Engineer: The target is a PqqD family protein from a Flavobacteriaceae bacterium: MNKITKIKITKEEYKNISKYTAIPIGIVFLEEKKGCYLQGNKEDFEKLLDKLSNYFVEHGTDKKEEINAIGYNIERLIDKLSIIYDEN

The starting nanobody, numbered sequentially along its chain, is: QVQLQESGGGLVQAGGSLRLSCAVSGILYLFRLLYWYRQAPGKQRELVAIISLDGITGYADSAKGRFTISRDNTKNTVYLQMDNLKPEDTAVYYCNAFYRRRHYWGQGTQVTVSS

Predicted starting complex, target first:
């Protein structure tokens, strides 16, 4: 069994992720008293990161000249989800 | 820490080709989005091309059909193949990576296109 990672996100961030791409089945959304989380294994988070990155290329810039609001949202999400690569 | 180093620039005649390379320190799979920008004298820096980790690419209108971005994850290198170069492509070209809420820039490589 691969390591299970729990990543804190906001409810707004979850709504944006769901708008941008289908979330891999192995990732679950948890709404808890202390906040919202995505939980899953490394491989499923890597799939999510790939999907978000592809959405950025297609929708994250205006006329391919500047990063737009969607693009900046995706950059923040990639950064937040990339904690799966942090060493303990 | 993230370090980027461009190479492959130079002087080329109009209609010619150049291949730019960008060596990226660290593990390239951490860089889901990699970019080429350029800046001509007296102008704002502009995006030229984007590539995702999966190899999905996007191009500015000025680059479409002439430029090709690619990446080799085993060599930690990003490339920009530039064909049918025009004098208006003269600029300093920068590779760029987003990591940990920051865009990291290389020092740039000069491309000069003359007749």
């Amino acid at each position: 069994m691969n390591k299970i990672t729990k990543i804190k996100i906001t409810k707004e961030e979850y709504k944006n992720i769901s708008k941008y791409t289908a979330i891999p089945i192995g990732i679950v959304f948890l709404e808890e008293k202390k906040g919202c989380y995505l939980q899953g294994n490394k491989e499923d988070f890597e799939k999510l990161l790939d999907k978000l990155s592809n959405y950025f290329v297609e929708h994250g810039t205006d006329k391919k000249e500047e990063i737009n609001a969607i693009g900046y949202n995706i950059e923040r999400l990639i950064d937040k989800l990339s904690i799966i690569y942090d060493e303990n | 820490q993230v370090q980027l180093q461009e190479s492959g620039g130079g002087l080329v005649q109009a209609g010619g080709s150049l291949r730019l390379s960008c060596a990226v320190s660290g593990i390239l799979y951490l860089f889901r989005l990699l970019y080429w920008y350029r800046q001509a004298p007296g102008k704002q820096r502009e995006l030229v091309a984007i590539i995702s980790l999966d190899g999905i690419t996007g191009y500015a209108d000025s680059a479409k059909g002439r430029f090709t971005i690619s990446r080799d994850n085993t060599k930690n290198t990003v490339y920009l193949q530039m064909d049918n170069l025009k004098p208006e492509d003269t600029a300093v070209y920068y590779c760029n990576a987003f990591y940990r809420r920051r865009h990291y820039w290389g020092q740039g490589t000069q491309v000069t296109v003359s007749s």

Analyst: Every structure and binding outcome discussed here is a computational prediction, not a measurement.

Engineer: How does the binder edit R32N affect the bound state?

Analyst: It is predicted to destabilise it. In CDR1, R32 forms a salt bridge with target D50, hydrogen-bonds to target Y85 and rests against target L49. The shorter, neutral asparagine holds no lasting contact, probably for lack of reach and charge. The starting design remains the reference.

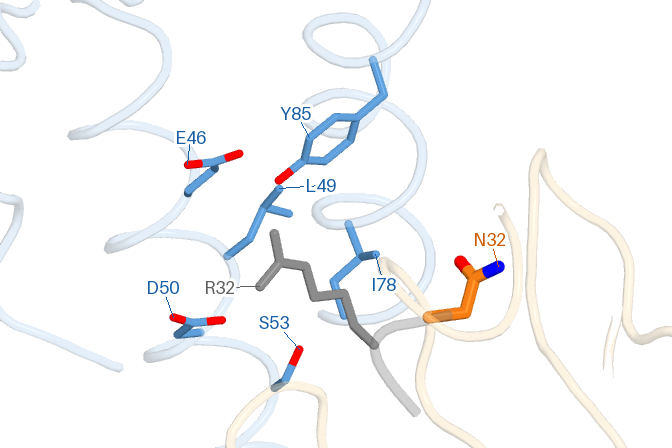
R32N near target L49, D50 and Y85, with the old side chain in gray, the new one in orange and target residues in blue. Each close-up shows one of several predicted models, with close polar atoms joined by dashes; the text counts only contacts that most of the models share.

Engineer: Which way does affinity move with L33M?

Analyst: Downward, in the prediction. Leucine and methionine at this CDR1 position both sit against target S53, F56 and I78, so the contacts don't explain the drop.

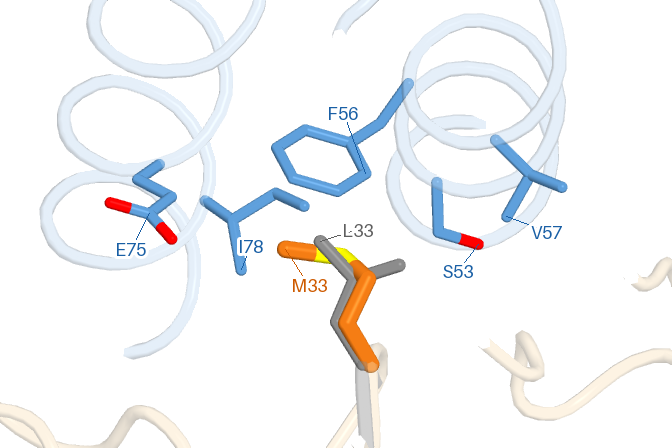
L33M beside target S53, F56 and I78.

Engineer: Is binding enhanced by the F98V variant?

Analyst: No, predicted binding is diminished. F98, in CDR3, lies against target E75, which valine hardly reaches. Binder H103 also loses its hydrogen bond to E75, and binder L33 leaves target I78. The large ring may support its neighbours as well as covering the target helix.

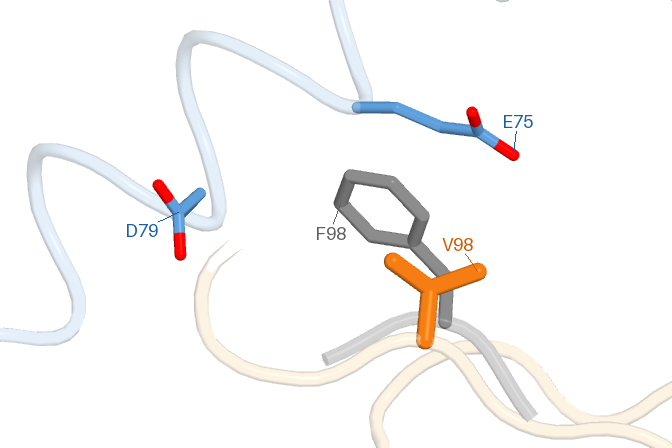
F98V with target E75 and D79.

Engineer: Would Y99R count as affinity maturation?

Analyst: Yes, it is predicted to mature affinity. The CDR3 tyrosine only grazes target D79, whereas arginine forms a salt bridge with target D86. A long, positive side chain plausibly suits this acidic patch. Elsewhere, binder Y35 gains contact with target I67, while binder S52 eases away from target S53. This variant becomes the reference.

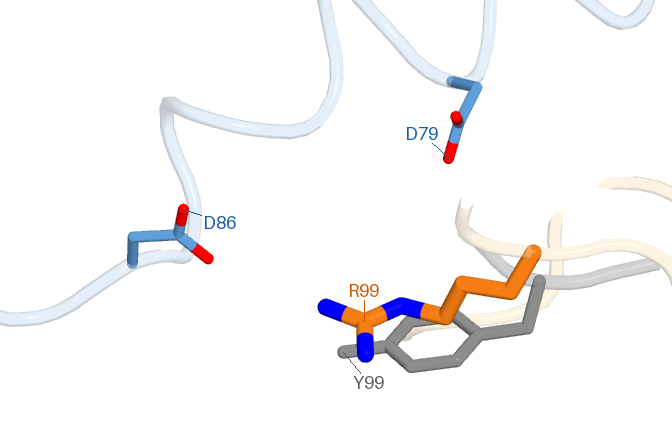
Y99R with target D79 and D86.

Engineer: Do R32N, I56S, F98Y and R99Y together gain binding?

Analyst: No, they are predicted to lose a great deal. The complex has no reliable placement, so the new contacts are unknown. The variant removes the arginines paired with target D50 and D86, and shrinks the CDR2 residue resting on target N54 and V57. Those lost charges may matter, but no single edit can be blamed.

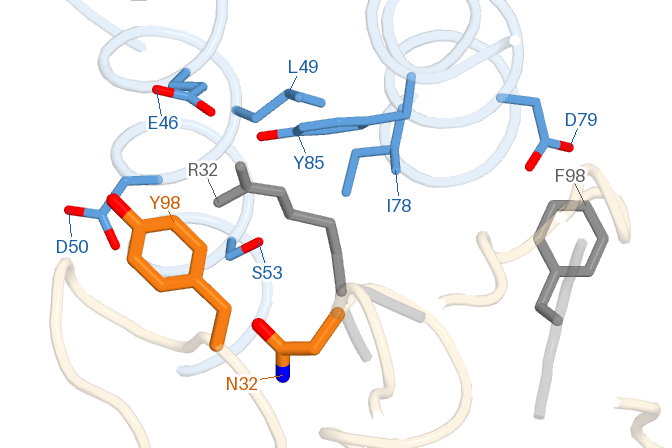
R32N and F98Y, with target residues including D50, D79 and Y85.

Engineer: What happens to predicted affinity with I56T?

Analyst: It holds about steady. Threonine, branched like isoleucine, keeps this CDR2 position against target N54 and V57 and adds a hydrogen bond to that asparagine. Binder L33 meanwhile loses touch with target S53. The site seems to tolerate a polar group, but the reference keeps I56.

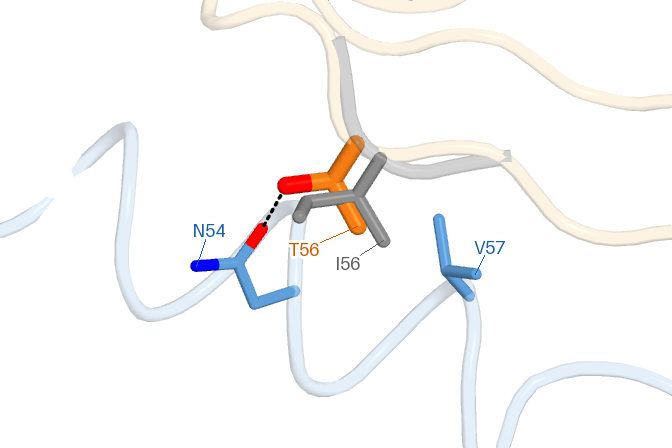
I56T beside target N54 and V57.

Engineer: What does D54Y do to the bound state?

Analyst: It is predicted to destabilise it severely. Binder D54, in CDR2, sits close to target D50, an unfavourable pairing of negative charges. Tyrosine removes that charge, yet no dependable binding arrangement emerges. Its ring may be too bulky here.

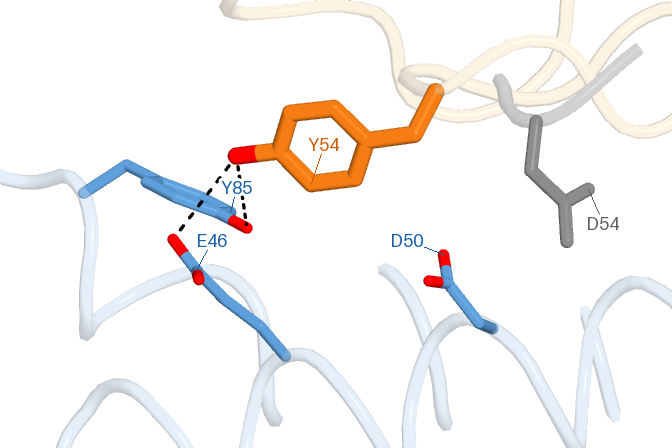
D54Y with target E46, D50 and Y85.

Engineer: Where does affinity go with S52A, F98T, R99N and R100A?

Analyst: Sharply downward in the prediction, with no well-defined complex. Binder S52 has little contact to lose, but F98 covers target E75 and D79, and both CDR3 arginines pair with target D86. Stripping the loop of its ring and these charges is a plausible cause, though the edits aren't separated.

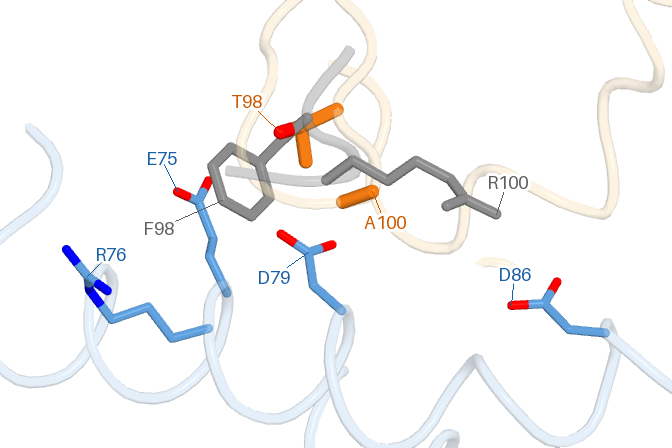
R100A and F98T with target E75, R76, D79 and D86.

Engineer: Does combining D54N, F98E, R99H and H103N enhance binding?

Analyst: No, predicted binding is greatly diminished, and the binder's position is uncertain. F98E puts a negative charge where the ring met acidic target E75 and D79. The variant also replaces R99, which pairs with target D86, and H103, which hydrogen-bonds to target E75. Repulsion could contribute, but this says little about any one edit.

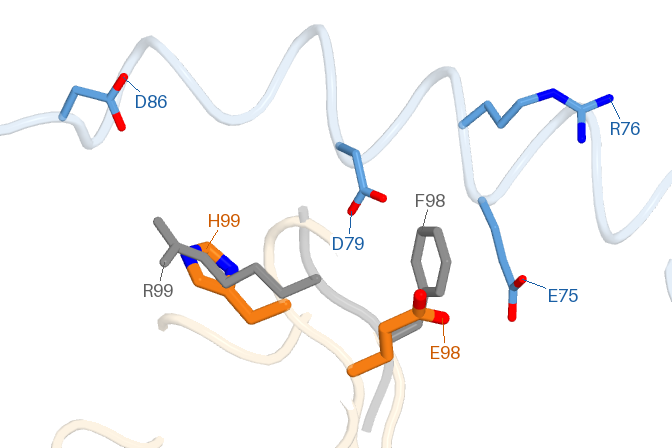
F98E and R99H with target E75, R76, D79 and D86.

Engineer: Does R32N mature affinity in the current reference, which carries R99?

Analyst: No, it erodes predicted affinity heavily. Asparagine still touches target L49, but gives up arginine's links to target D50, I78 and Y85. Binder Y35 also leaves target I67. In this setting, nothing appears to make up for those losses.

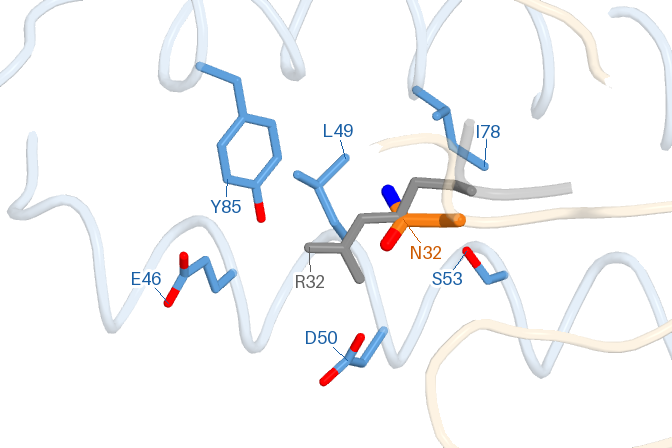
R32N with target L49, D50, I78 and Y85.

Engineer: Is D54N alone a gain-of-binding variant?

Analyst: Yes, it is predicted to gain binding. Binder N54 settles against target D50 and hydrogen-bonds to the target's own N54, although binder L33 loses contact with target S53. Asparagine keeps aspartate's size without its charge, which probably relieves repulsion while avoiding tyrosine's bulk. The reference now carries Y99R and D54N.

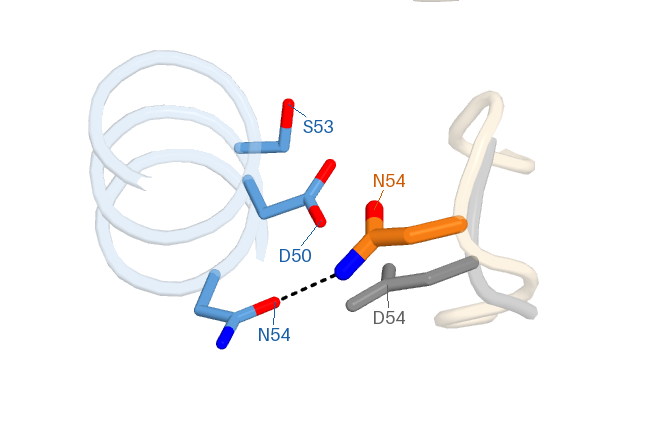
D54N with target D50, S53 and N54.

Engineer: How does predicted affinity respond to S52F?

Analyst: It falls steeply. The CDR2 serine just brushes target S53, while phenylalanine lies against target S53, F56 and I78. Binder L33 and Y35 lose their hold on F56, and binder framework residue L47 leaves target E65. In exchange, binder L33 reaches target E75 and binder N54 hydrogen-bonds to target D50. The ring seems to rearrange its surroundings, but these trades alone don't explain so large a fall.

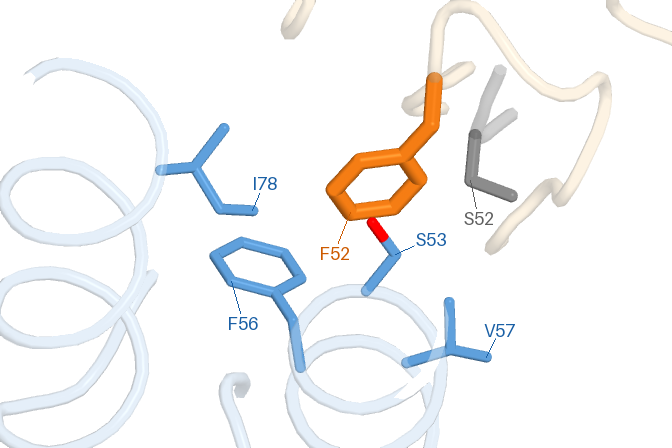
S52F with target S53, F56, V57 and I78.

Engineer: How does the bound state fare with Y29M, L33I, I50W and R101Q?

Analyst: It is strongly destabilised in the prediction. In CDR2, W50 extends beyond target F56 to V57 and T61. In CDR1, however, position 29 loses target Y85 and position 33 loses target I78, while binder L47 parts from target E65. Binder Q101 keeps the backbone hydrogen bond to target D79. The cause isn't isolated, but wider contact at one site doesn't ensure a better design.

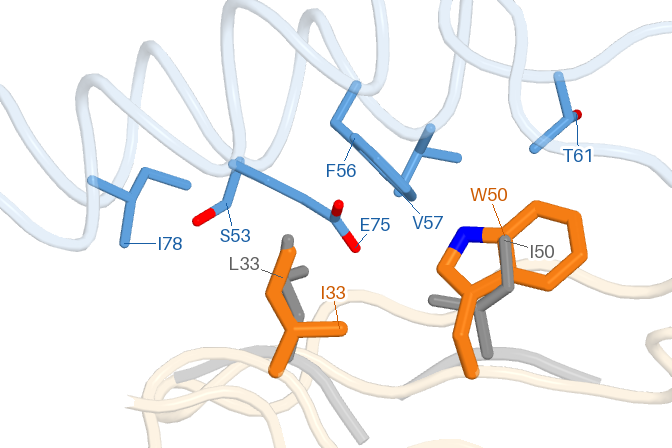
L33I and I50W with target F56, V57, T61 and I78.

Engineer: Which direction does affinity take with Y35M, S52N, G58T and F98S?

Analyst: Far downward, as modelled, and no trustworthy complex forms. Binder S52 and G58 have only glancing contacts. Binder Y35, though, touches target F56 and I67 and hydrogen-bonds to target E75, which binder F98 also covers. Losing both rings may undermine this patch, but the other edits could contribute.

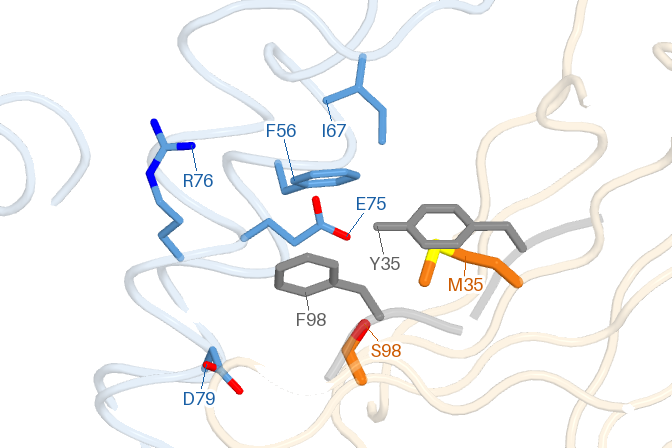
Y35M and F98S with target F56, I67, E75 and D79.

Engineer: Does R101G enhance binding?

Analyst: No, predicted binding is essentially unaltered. This CDR3 residue hydrogen-bonds to target D79 through its backbone, which glycine does too. The side chain therefore looks dispensable. The reference keeps R101.

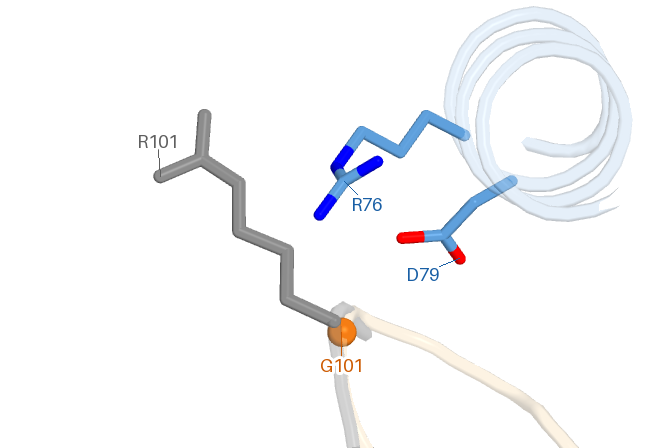
R101G with target R76 and D79.

Engineer: Would Y29F, R32N, S52F and R101G together be affinity-maturing?

Analyst: Yes, they mature predicted affinity, and this variant becomes the reference. Binder F52 again meets target S53, F56 and I78, with the same trades by its neighbours as before. Binder N32 gives up the salt bridge to target D50, but touches target I78 and hydrogen-bonds to target S82. Binder F29 has no stable contact, while binder L53 now meets target Y85, and G101 keeps its backbone bond.

Engineer: How does that square with R32N and S52F each doing badly alone?

Analyst: Their effects seem to depend on context. R32 and F52 both reach target I78, so shortening residue 32 may make room for the ring, which in turn may replace lost contact. That is an inference, since the pair never appears without the other two edits.

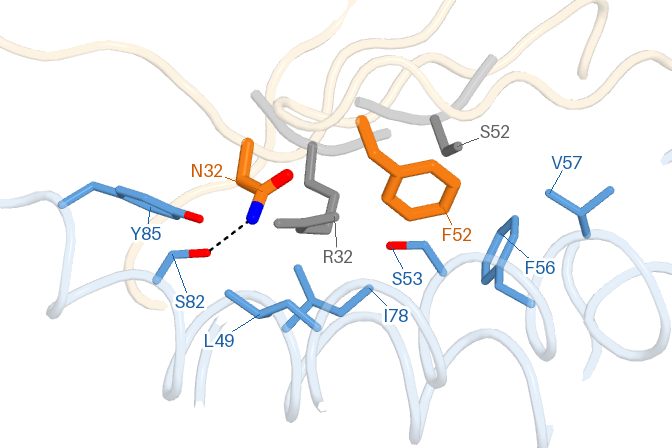
R32N and S52F with target S53, F56, I78, S82 and Y85.

Engineer: Does F98Y gain binding?

Analyst: No, it is predicted to be about neutral. Tyrosine covers target E75 and D79 just as phenylalanine does, suggesting that the ring matters and the hydroxyl adds little. The reference keeps F98.

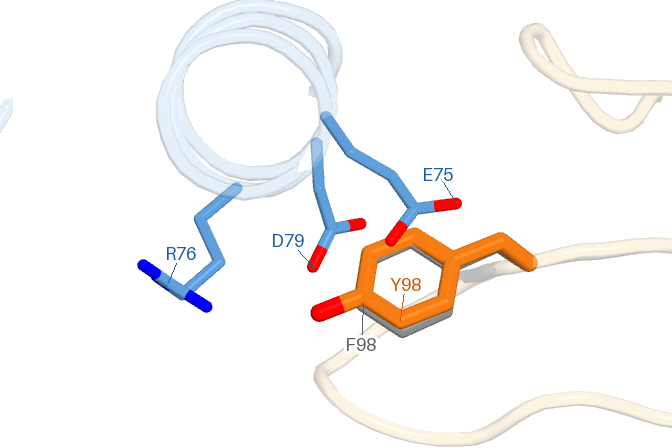
F98Y with target E75, R76 and D79.

Engineer: Which design is best overall?

Analyst: The current reference, carrying Y29F, R32N, S52F, D54N, Y99R and R101G. It is predicted to bind far better than the starting design, with a confidently modelled interface. Its sequence is: QVQLQESGGGLVQAGGSLRLSCAVSGILFLFNLLYWYRQAPGKQRELVAIIFLNGITGYADSAKGRFTISRDNTKNTVYLQMDNLKPEDTAVYYCNAFRRGRHYWGQGTQVTVSS

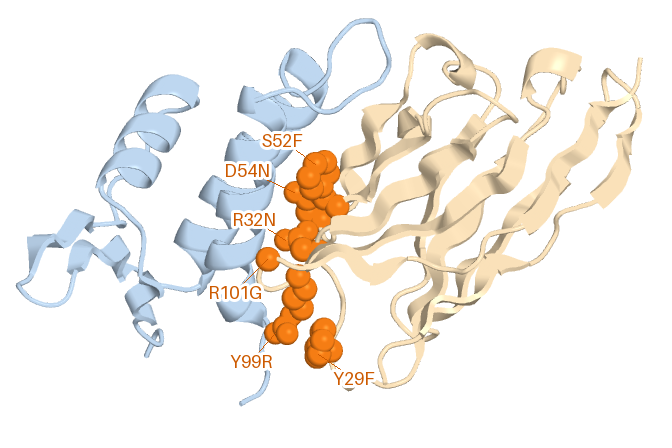
The whole final complex, with the target in pale blue, the binder in pale orange and side chains that differ from the start as orange spheres.

Engineer: What does this target want from a binder?

Analyst: Along its acidic stretch, the predictions favour arginines at binder 99 and 100 facing target D86, an aromatic ring at 98 over target E75 and D79, and Y35 hydrogen-bonding to E75. Position 101 seems to need only its backbone. Beside target D50, they favour a small, neutral, polar residue at binder 54.

Around target F56 and I78, they favour hydrophobic side chains: L33, I50 and, in the right company, F52. That ring succeeds only alongside N32, F29 and G101; with serine at 52, arginine is preferred at 32. Binder 56 accepts isoleucine or threonine, and the framework adds contacts with target E65.

The predictions argue against negative charge or bulk at 54, methionine at 33, a small side chain at 98, and stripping CDR3 of the arginines facing D86. They also favour judging neighbouring edits together, because edits that hurt separately can belong to a better combination.